The site on this thioredoxin-dependent peroxiredoxin from Deinococcus hopiensis posed a mixed chemical problem: its leucines, prolines and aromatic rings lay among arginines and histidines, so a binder had to cover greasy surface without stranding polar groups. The starting design was an 86-residue, three-helix minibinder. All structures, and all gains or losses in binding, were computed rather than measured.

Target: MAPNATPALQTGEPAPDFTALDENGRPVTLSSYRGRWVVLFFFPRASTSHCQMQARRFQALYPEFHLAHAAIAGVSVDPRHSQERFRSACQLSFPLVADADQAVSSAYGVLGEPMPEEDLPVTRRETFLISPEGHIAYRWEGVVPNVHADEVLDQLREMQGMPLLPRQRHREKERQPSSCLRNGCGFTAWCVERSKRKRAYR

Starting binder: GHEAYLEYFRNQLADVLVELGMDLSEQEMEAIREAIIITIEYISDVLDDNDFSEEQEAELMEVARRLVEALQRVMRMMEEARRRNQ

In silico complex, binder last:
């Protein structure tokens, strides 16, 4: 059971709907995402090193989330200007909700104790995976920022019935990036490059 | 098992093609570009890690070919958008 919260939201329950403003003053409405998965991640404070690490990893994997029919949205109690600076500094492709009145954080039961030097509670680092039907499919408490986005993507793929890809090979591919596709090579050239890479790594 | 990979990558291709028909922002075009690249390389990894039949391998390679075409299409869309901003 989550501390300092309303009764904990359970897997299978409807995710609390909301409409709140993003960093640009545009409305984000959860029910507008019906038909897509939603990764709704709560973070304590915009622009801190751990929040940047988490958001940057979500961004690095954003294309895979996008192709998996999953939207991403971040939430904290920070005001819009702080969220705008955070999103710009990390060059994020997904919105950051400025939950200054704490309505969204309260509805999700993720408000923590106020910091000694602050008047308002901060949001706990928790993530909800919300199904296309608007129900909580998974909840993460005690998030480890540098690997969390990978965990969410793995869980999403498992729920979609996708066989797991080898994580060891995926990590090795990230350290040895391909340049051919990024330079606009055609299929035949890619096949040649693929064949050479297979021989080089045997 | 192996049919699940074929279904997954075919769905990825279909989704990319639908998305490319939409009015995309610069950030969305960049995200789709990266998503396509990663997906093509995932097909390569899956082919390396599994024993597919010749027919199944050819089907996966055909999906990869179509994804390369989609990649080239989004890169042209990005180039066209840059020219309009000059």
């Amino acid at each position: 059971m989550a501390p300092n919260a309303t009764p904990a939201l359970q897997t299978g329950e409807p995710a609390p709907d909301f409409t709140a403003l993003d960093e640009n003053g545009r409305p984000v409405t959860l029910s507008s995402y019906r038909g897509r998965w939603v990764v709704l991640f709560f973070f304590p404070r915009a622009s801190t090193s751990h929040c940047q690490m988490q958001a940057r990893r979500f961004q690095a994997l954003y294309p895979e989330f996008h192709l998996a029919h999953a939207a991403i949205a971040g939430v904290s109690v920070d005001p819009r200007h702080s969220q705008e600076r955070f999103r710009s500094a990390c060059q994020l492709s997904f919105p950051l909700v400025a939950d200054a009145d704490q309505a969204v954080s309260s509805a999700y039961g993720v408000l923590g104790e106020p910091m000694p030097e602050e008047d308002l509670p901060v949001t706990r680092r928790e993530t909800f995976l919300i199904s296309p039907e608007g129900h909580i499919a998974y909840r993460w408490e005690g998030v480890v920022p540098n690997v969390h986005a990978d965990e969410v993507l793995d869980q999403l793929r498992e729920m979609q019935g996708m066989p797991l890809l080898p994580r060891q090979r995926h990590r090795e591919k990230e350290r040895q990036p391909s340049s051919c596709l990024r330079n606009g090579c055609g299929f035949t050239a890619w096949c040649v490059e693929r064949s050479k890479r297979k021989r080089a790594y045997r | 098992g192996h049919e699940a990979y074929l279904e997954y990558f075919r769905n990825q291709l279909a989704d990319v093609l639908v998305e490319l028909g939409m009015d995309l922002s610069e950030q969305e075009m960049e995200a789709i570009r990266e998503a396509i690249i990663i997906t093509i390389e995932y097909i390569s990894d899956v082919l390396d890690d599994n024993d597919f039949s010749e027919e199944q391998e050819a089907e996966l390679m055909e999906v990869a070919r179509r994804l390369v075409e989609a990649l080239q299409r989004v890169m042209r869309m990005m180039e066209e958008a840059r020219r309009r901003n000059q």

## Design 1: A4V, E19D, Q27S

Together, these replacements were predicted to be neutral, and the start remained the running best. Val4 leaned on target Pro163, Asp19 preserved the hydrogen bond to target His66, and Ser27 stayed peripheral.

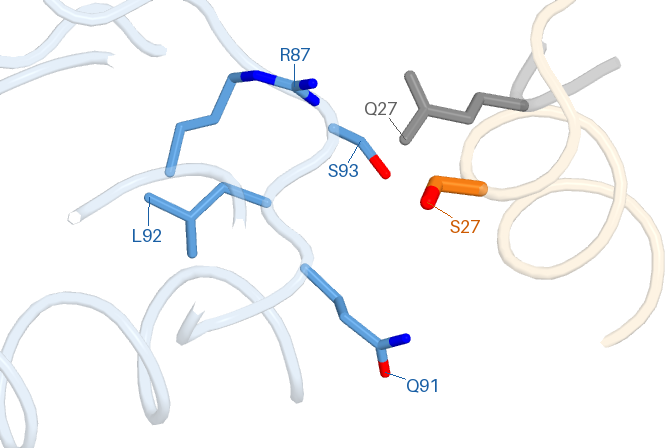
Q27S near target Arg87, Gln91, Leu92 and Ser93, with the old side chain gray, the new orange and the target blue. The close-ups each come from a single predicted structure, whose polar contacts are dashed; the description keeps to bonds found in a majority of the models.

## Design 2: A31G, E41W, Y42R

This set was predicted to be beneficial and became the running best. Gly31 gave up packing against target Tyr62. Trp41 traded a salt bridge with target Arg197 for broad packing, while Arg42 paired with target Glu64 despite nearby Arg157. No single replacement could be credited.

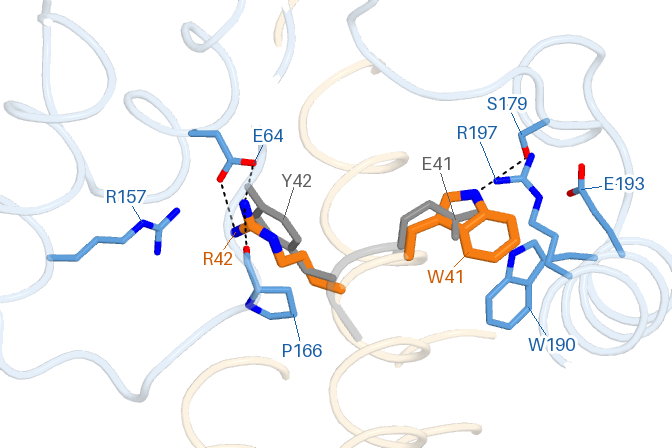
E41W and Y42R among target Glu64, Arg157, Trp190 and Arg197.

## Design 3: Q12S, S25T, W41E

The prediction was strongly beneficial, and all three were carried forward. Ser12 kept a hydrogen bond to the target's Leu67 backbone, and Thr25 only grazed the surface. Restoring Glu41 exchanged tryptophan's packing for salt bridges to target Arg171 and Arg197. An acid plausibly suited this basic patch, though its effect was not isolated.

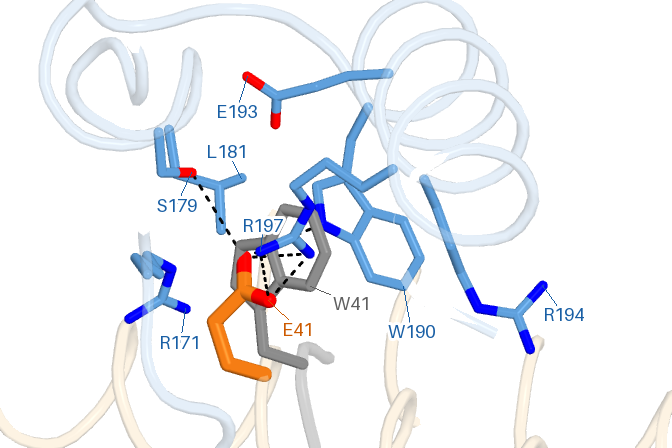
W41E beside target Arg171, Trp190 and Arg197.

## Design 4: E19V, R42H, D49N

These were predicted to be strongly deleterious. The binder lost salt bridges from Glu19, Arg42 and Asp49 to target Arg36, Glu64 and Arg169, respectively, and shifted position. Any of those losses could have contributed.

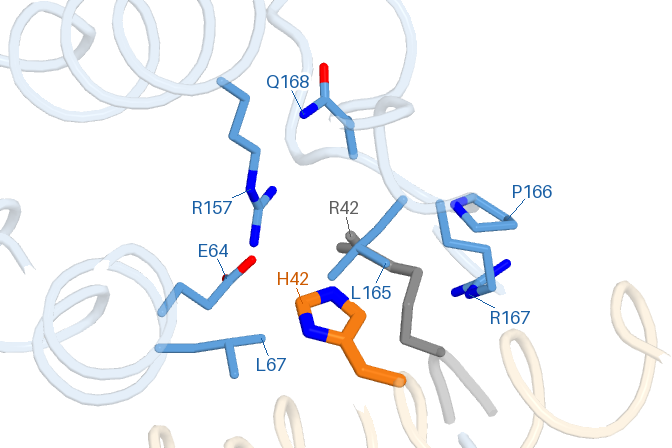
R42H near target Glu64, Leu67 and Leu165.

## Design 5: A35S, R42Y, V68I

A neutral prediction left the running best unchanged. Ser35 added a hydrogen bond to target His66, Tyr42 hydrogen-bonded to target Glu64 in place of the salt bridge, and Ile68 reached target Leu181 and Trp190. The new contacts brought no net advantage.

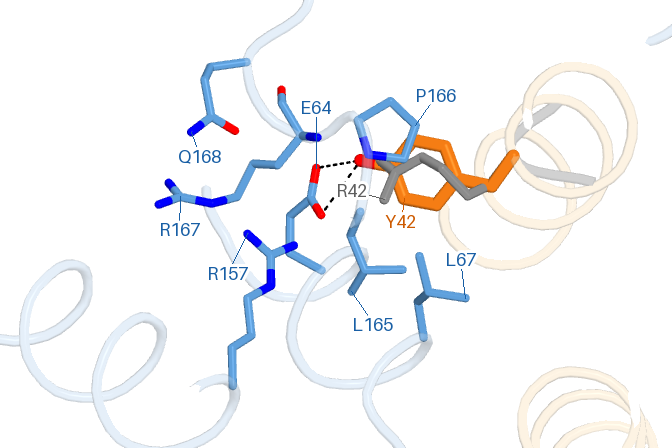
R42Y near target Glu64, Leu67 and Arg157.

## Design 6: N11L, G31V, D49N

This combination was predicted to be highly deleterious. Leu11 lost contact with target His69, and Asn49 again forfeited the bridge to target Arg169. Val31 pressed against target Tyr62 and His66, perhaps adding bulk where the helix needed to approach closely.

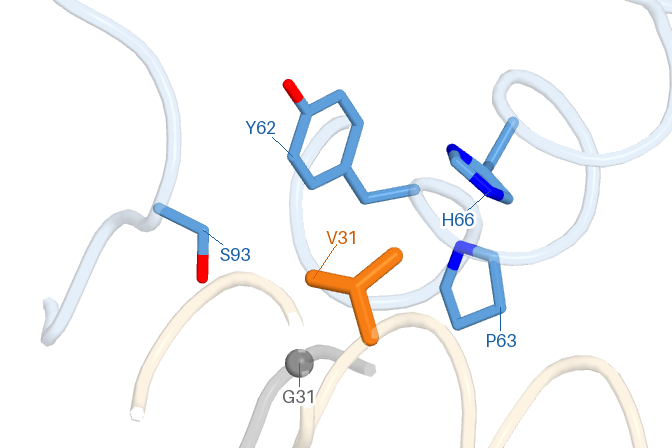
G31V beside target Tyr62, Pro63, His66 and Ser93.

## Design 7: T25A, E28S, I40L

A large deleterious effect was predicted. Glu28 had formed salt bridges with target Arg26 and Arg87, whereas Ser28 offered only hydrogen bonds. Ala25 remained marginal and Leu40 kept isoleucine's partners, making the lost charge the likeliest cause.

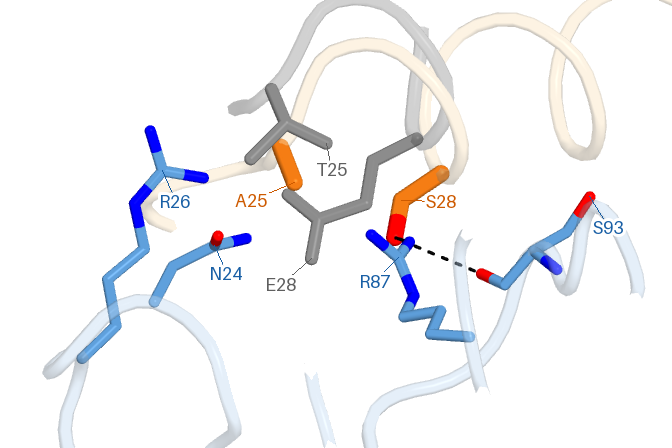
E28S and T25A near target Asn24, Arg26, Arg87 and Ser93.

## Design 8: F9A, E28F, R33L

These replacements were predicted to be severely deleterious. The binder could not be placed reliably, so its new contacts were unknown. Previously, Phe9 had rested on target Leu67 and Glu28 had paired with target arginines. Removing them may have outweighed any relief of repulsion between binder Arg33 and target Arg182.

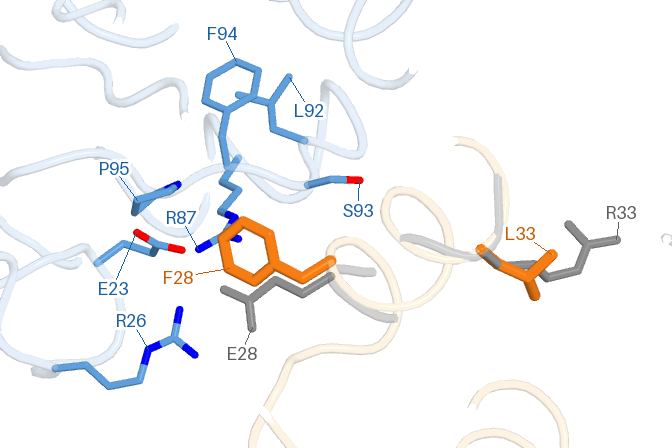
E28F and R33L, overlaid on the earlier pose, with target Arg26, Arg87 and Ser93.

## Design 9: D15R

Alone, D15R was predicted to be strongly deleterious. Asp15 had made a salt bridge with target Arg36 and a hydrogen bond to His69. Arg15 instead bonded to the target's Leu67 backbone, which binder Tyr8 released. Repulsion from target Arg36 and displacement of the tyrosine were both plausible costs.

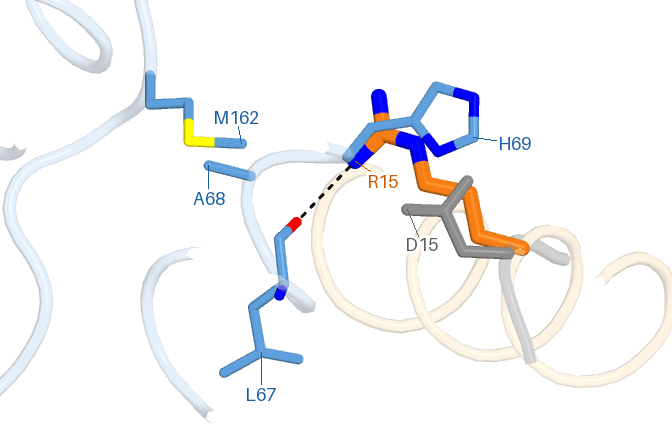
D15R near target Leu67, Ala68, His69 and Met162, with the old binder overlaid on the new pose.

## Design 10: N11S, S12G, G31S

The trio was predicted to be very deleterious. Ser11 still touched target His69, and Ser31 gained hydrogen bonds to target Gln59 and Ser93, but Gly12 lost the bond to the target's Leu67 backbone. Glycine may have loosened the first helix, or Ser31 may have crowded the interface.

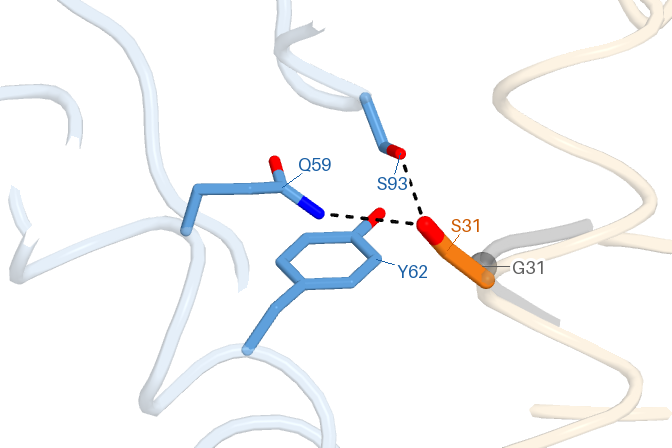
G31S beside target Gln59, Tyr62 and Ser93.

## Design 11: Y5H, E19L, E41Q

Here the prediction was sharply deleterious. Leu19 touched target His69 instead of Arg36 and His66, Gln41 lost the bridges to target Arg171 and Arg197, and His5 made no lasting contact. The binder moved, possibly because two acidic anchors disappeared together.

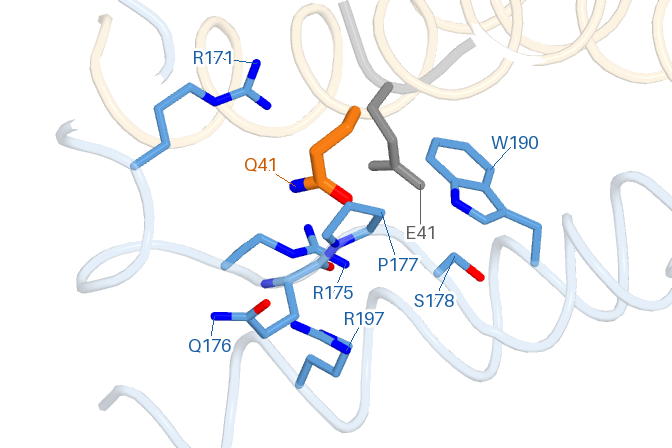
E41Q among target Arg171, Gln176, Ser178 and Arg197.

## Design 12: D15L

D15L was predicted to be beneficial and joined the running best. Leucine surrendered the salt bridge but lay against target Arg36 and His66, while binder Ser12 gained hydrogen bonds to target His69. Position 15 therefore seemed not to need an acid: nonpolar packing served better, although a positive charge had fared badly.

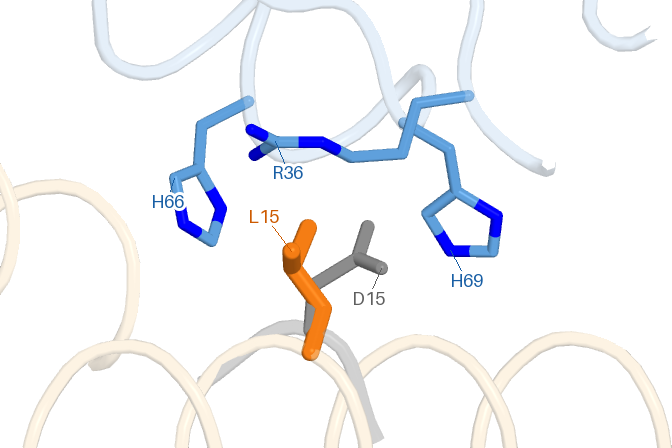
D15L beside target Arg36, His66 and His69.

## Design 13: F9L

This replacement was predicted to be deleterious. Phe9 had only brushed target Leu67 and Leu164, and Leu9 held no stable contact. Direct contacts explained little, but the ring may have supported the helix arrangement, since binder Ser12, Arg33 and Val68 also lost interactions.

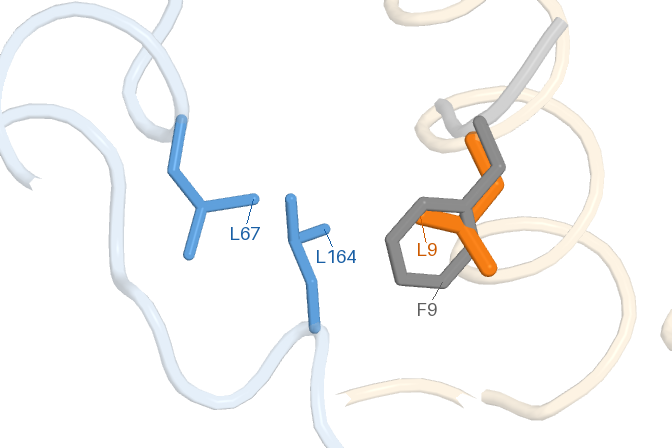
F9L near target Leu67 and Leu164.

## Design 14: Y8F, E19A, Q27E

The predicted effect was strongly deleterious. Phe8 lacked tyrosine's hydrogen bond to the target's Leu67 backbone, Ala19 let go of target Arg36 and His66, and Glu27 left target Gln91 and Ser93. With several attachments gone, the binder settled differently.

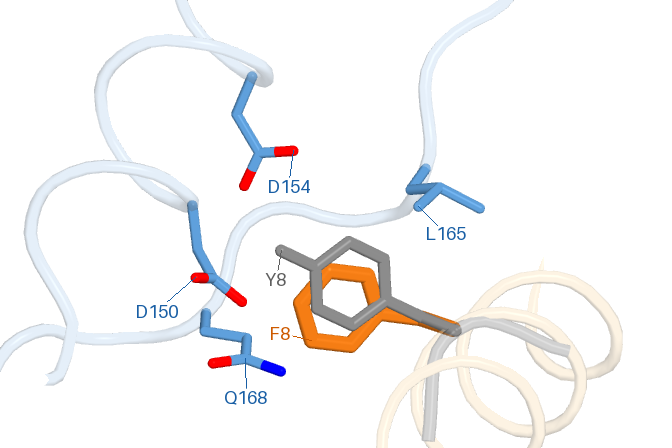
Y8F near target Asp150, Asp154, Leu165 and Gln168, with the old binder overlaid on the new pose.

## Design 15: R42F, A64I, M75F

These were predicted to be neutral and were not kept. Phe42, Ile64 and Phe75 added packing against target Leu165, Phe187 and Arg182, respectively. That may have been offset by lost salt bridges to target Glu64 and Arg197.

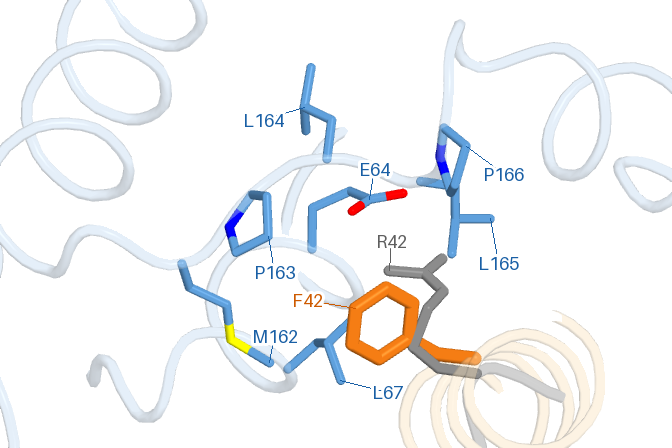
R42F near target Glu64, Leu67 and Leu165.

## Design 16: E19N

By itself, E19N was predicted to be strongly deleterious. The shorter, uncharged Asn19 lost both the salt bridge to target Arg36 and the hydrogen bond to His66, merely skimming Leu67. The binder shifted, suggesting that Glu19 had held the first helix in register.

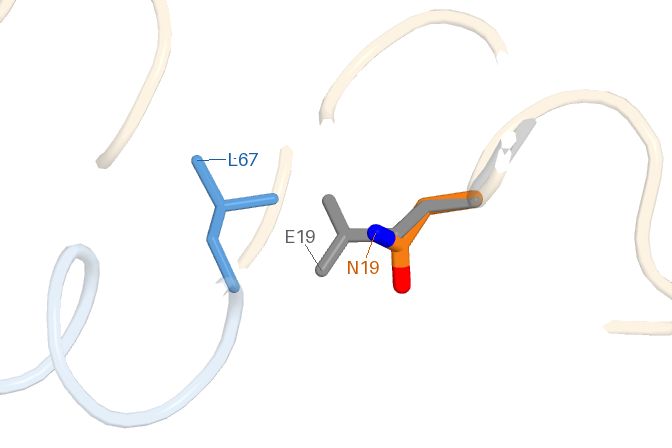
E19N near target Leu67, with the old binder overlaid on the new pose.

## What the predictions favored

Design 12 was the overall best, carrying Q12S, D15L, S25T, A31G and Y42R. It was predicted to bind far better than the start, with a confidently modelled interface.

Final binder: GHEAYLEYFRNSLALVLVELGMDLTEQEMEGIREAIIITIERISDVLDDNDFSEEQEAELMEVARRLVEALQRVMRMMEEARRRNQ

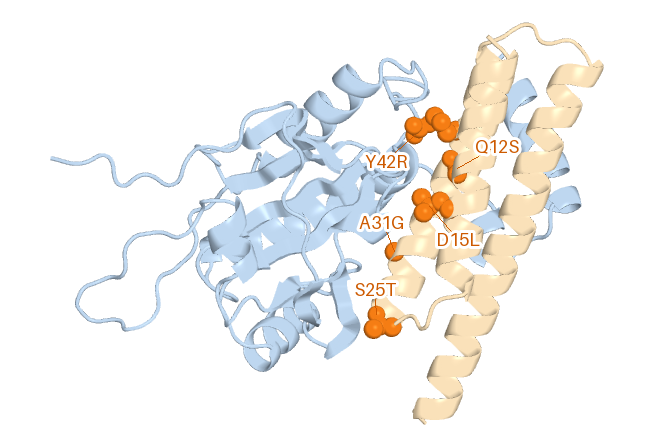
The final complex, with the target pale blue, the binder pale orange and side chains differing from the start as orange spheres.

The predictions favored a nonpolar center ringed by acids. Binder Ile37, Ile38, Ile40, Met61 and Val68 covered target Pro63, Leu67, Leu181, Phe187 and Trp190, while binder Tyr8 and Ser12 hydrogen-bonded around target His69. Among the acids, position 19 had the clearest support: aspartate was tolerated in combination, but every design with an uncharged residue there shifted and fared far worse. Binder Glu28, Glu41 and Asp49 also paired with target arginines, though their evidence came from combined replacements.

Elsewhere on the binder, the models preferred leucine at 15 and phenylalanine at 9, and less certainly glycine at 31. Position 42 appeared to accept arginine, tyrosine or phenylalanine. The predictions argued against placing arginine at 15, stripping acids that faced target arginines, or expecting extra packing alone to improve a design.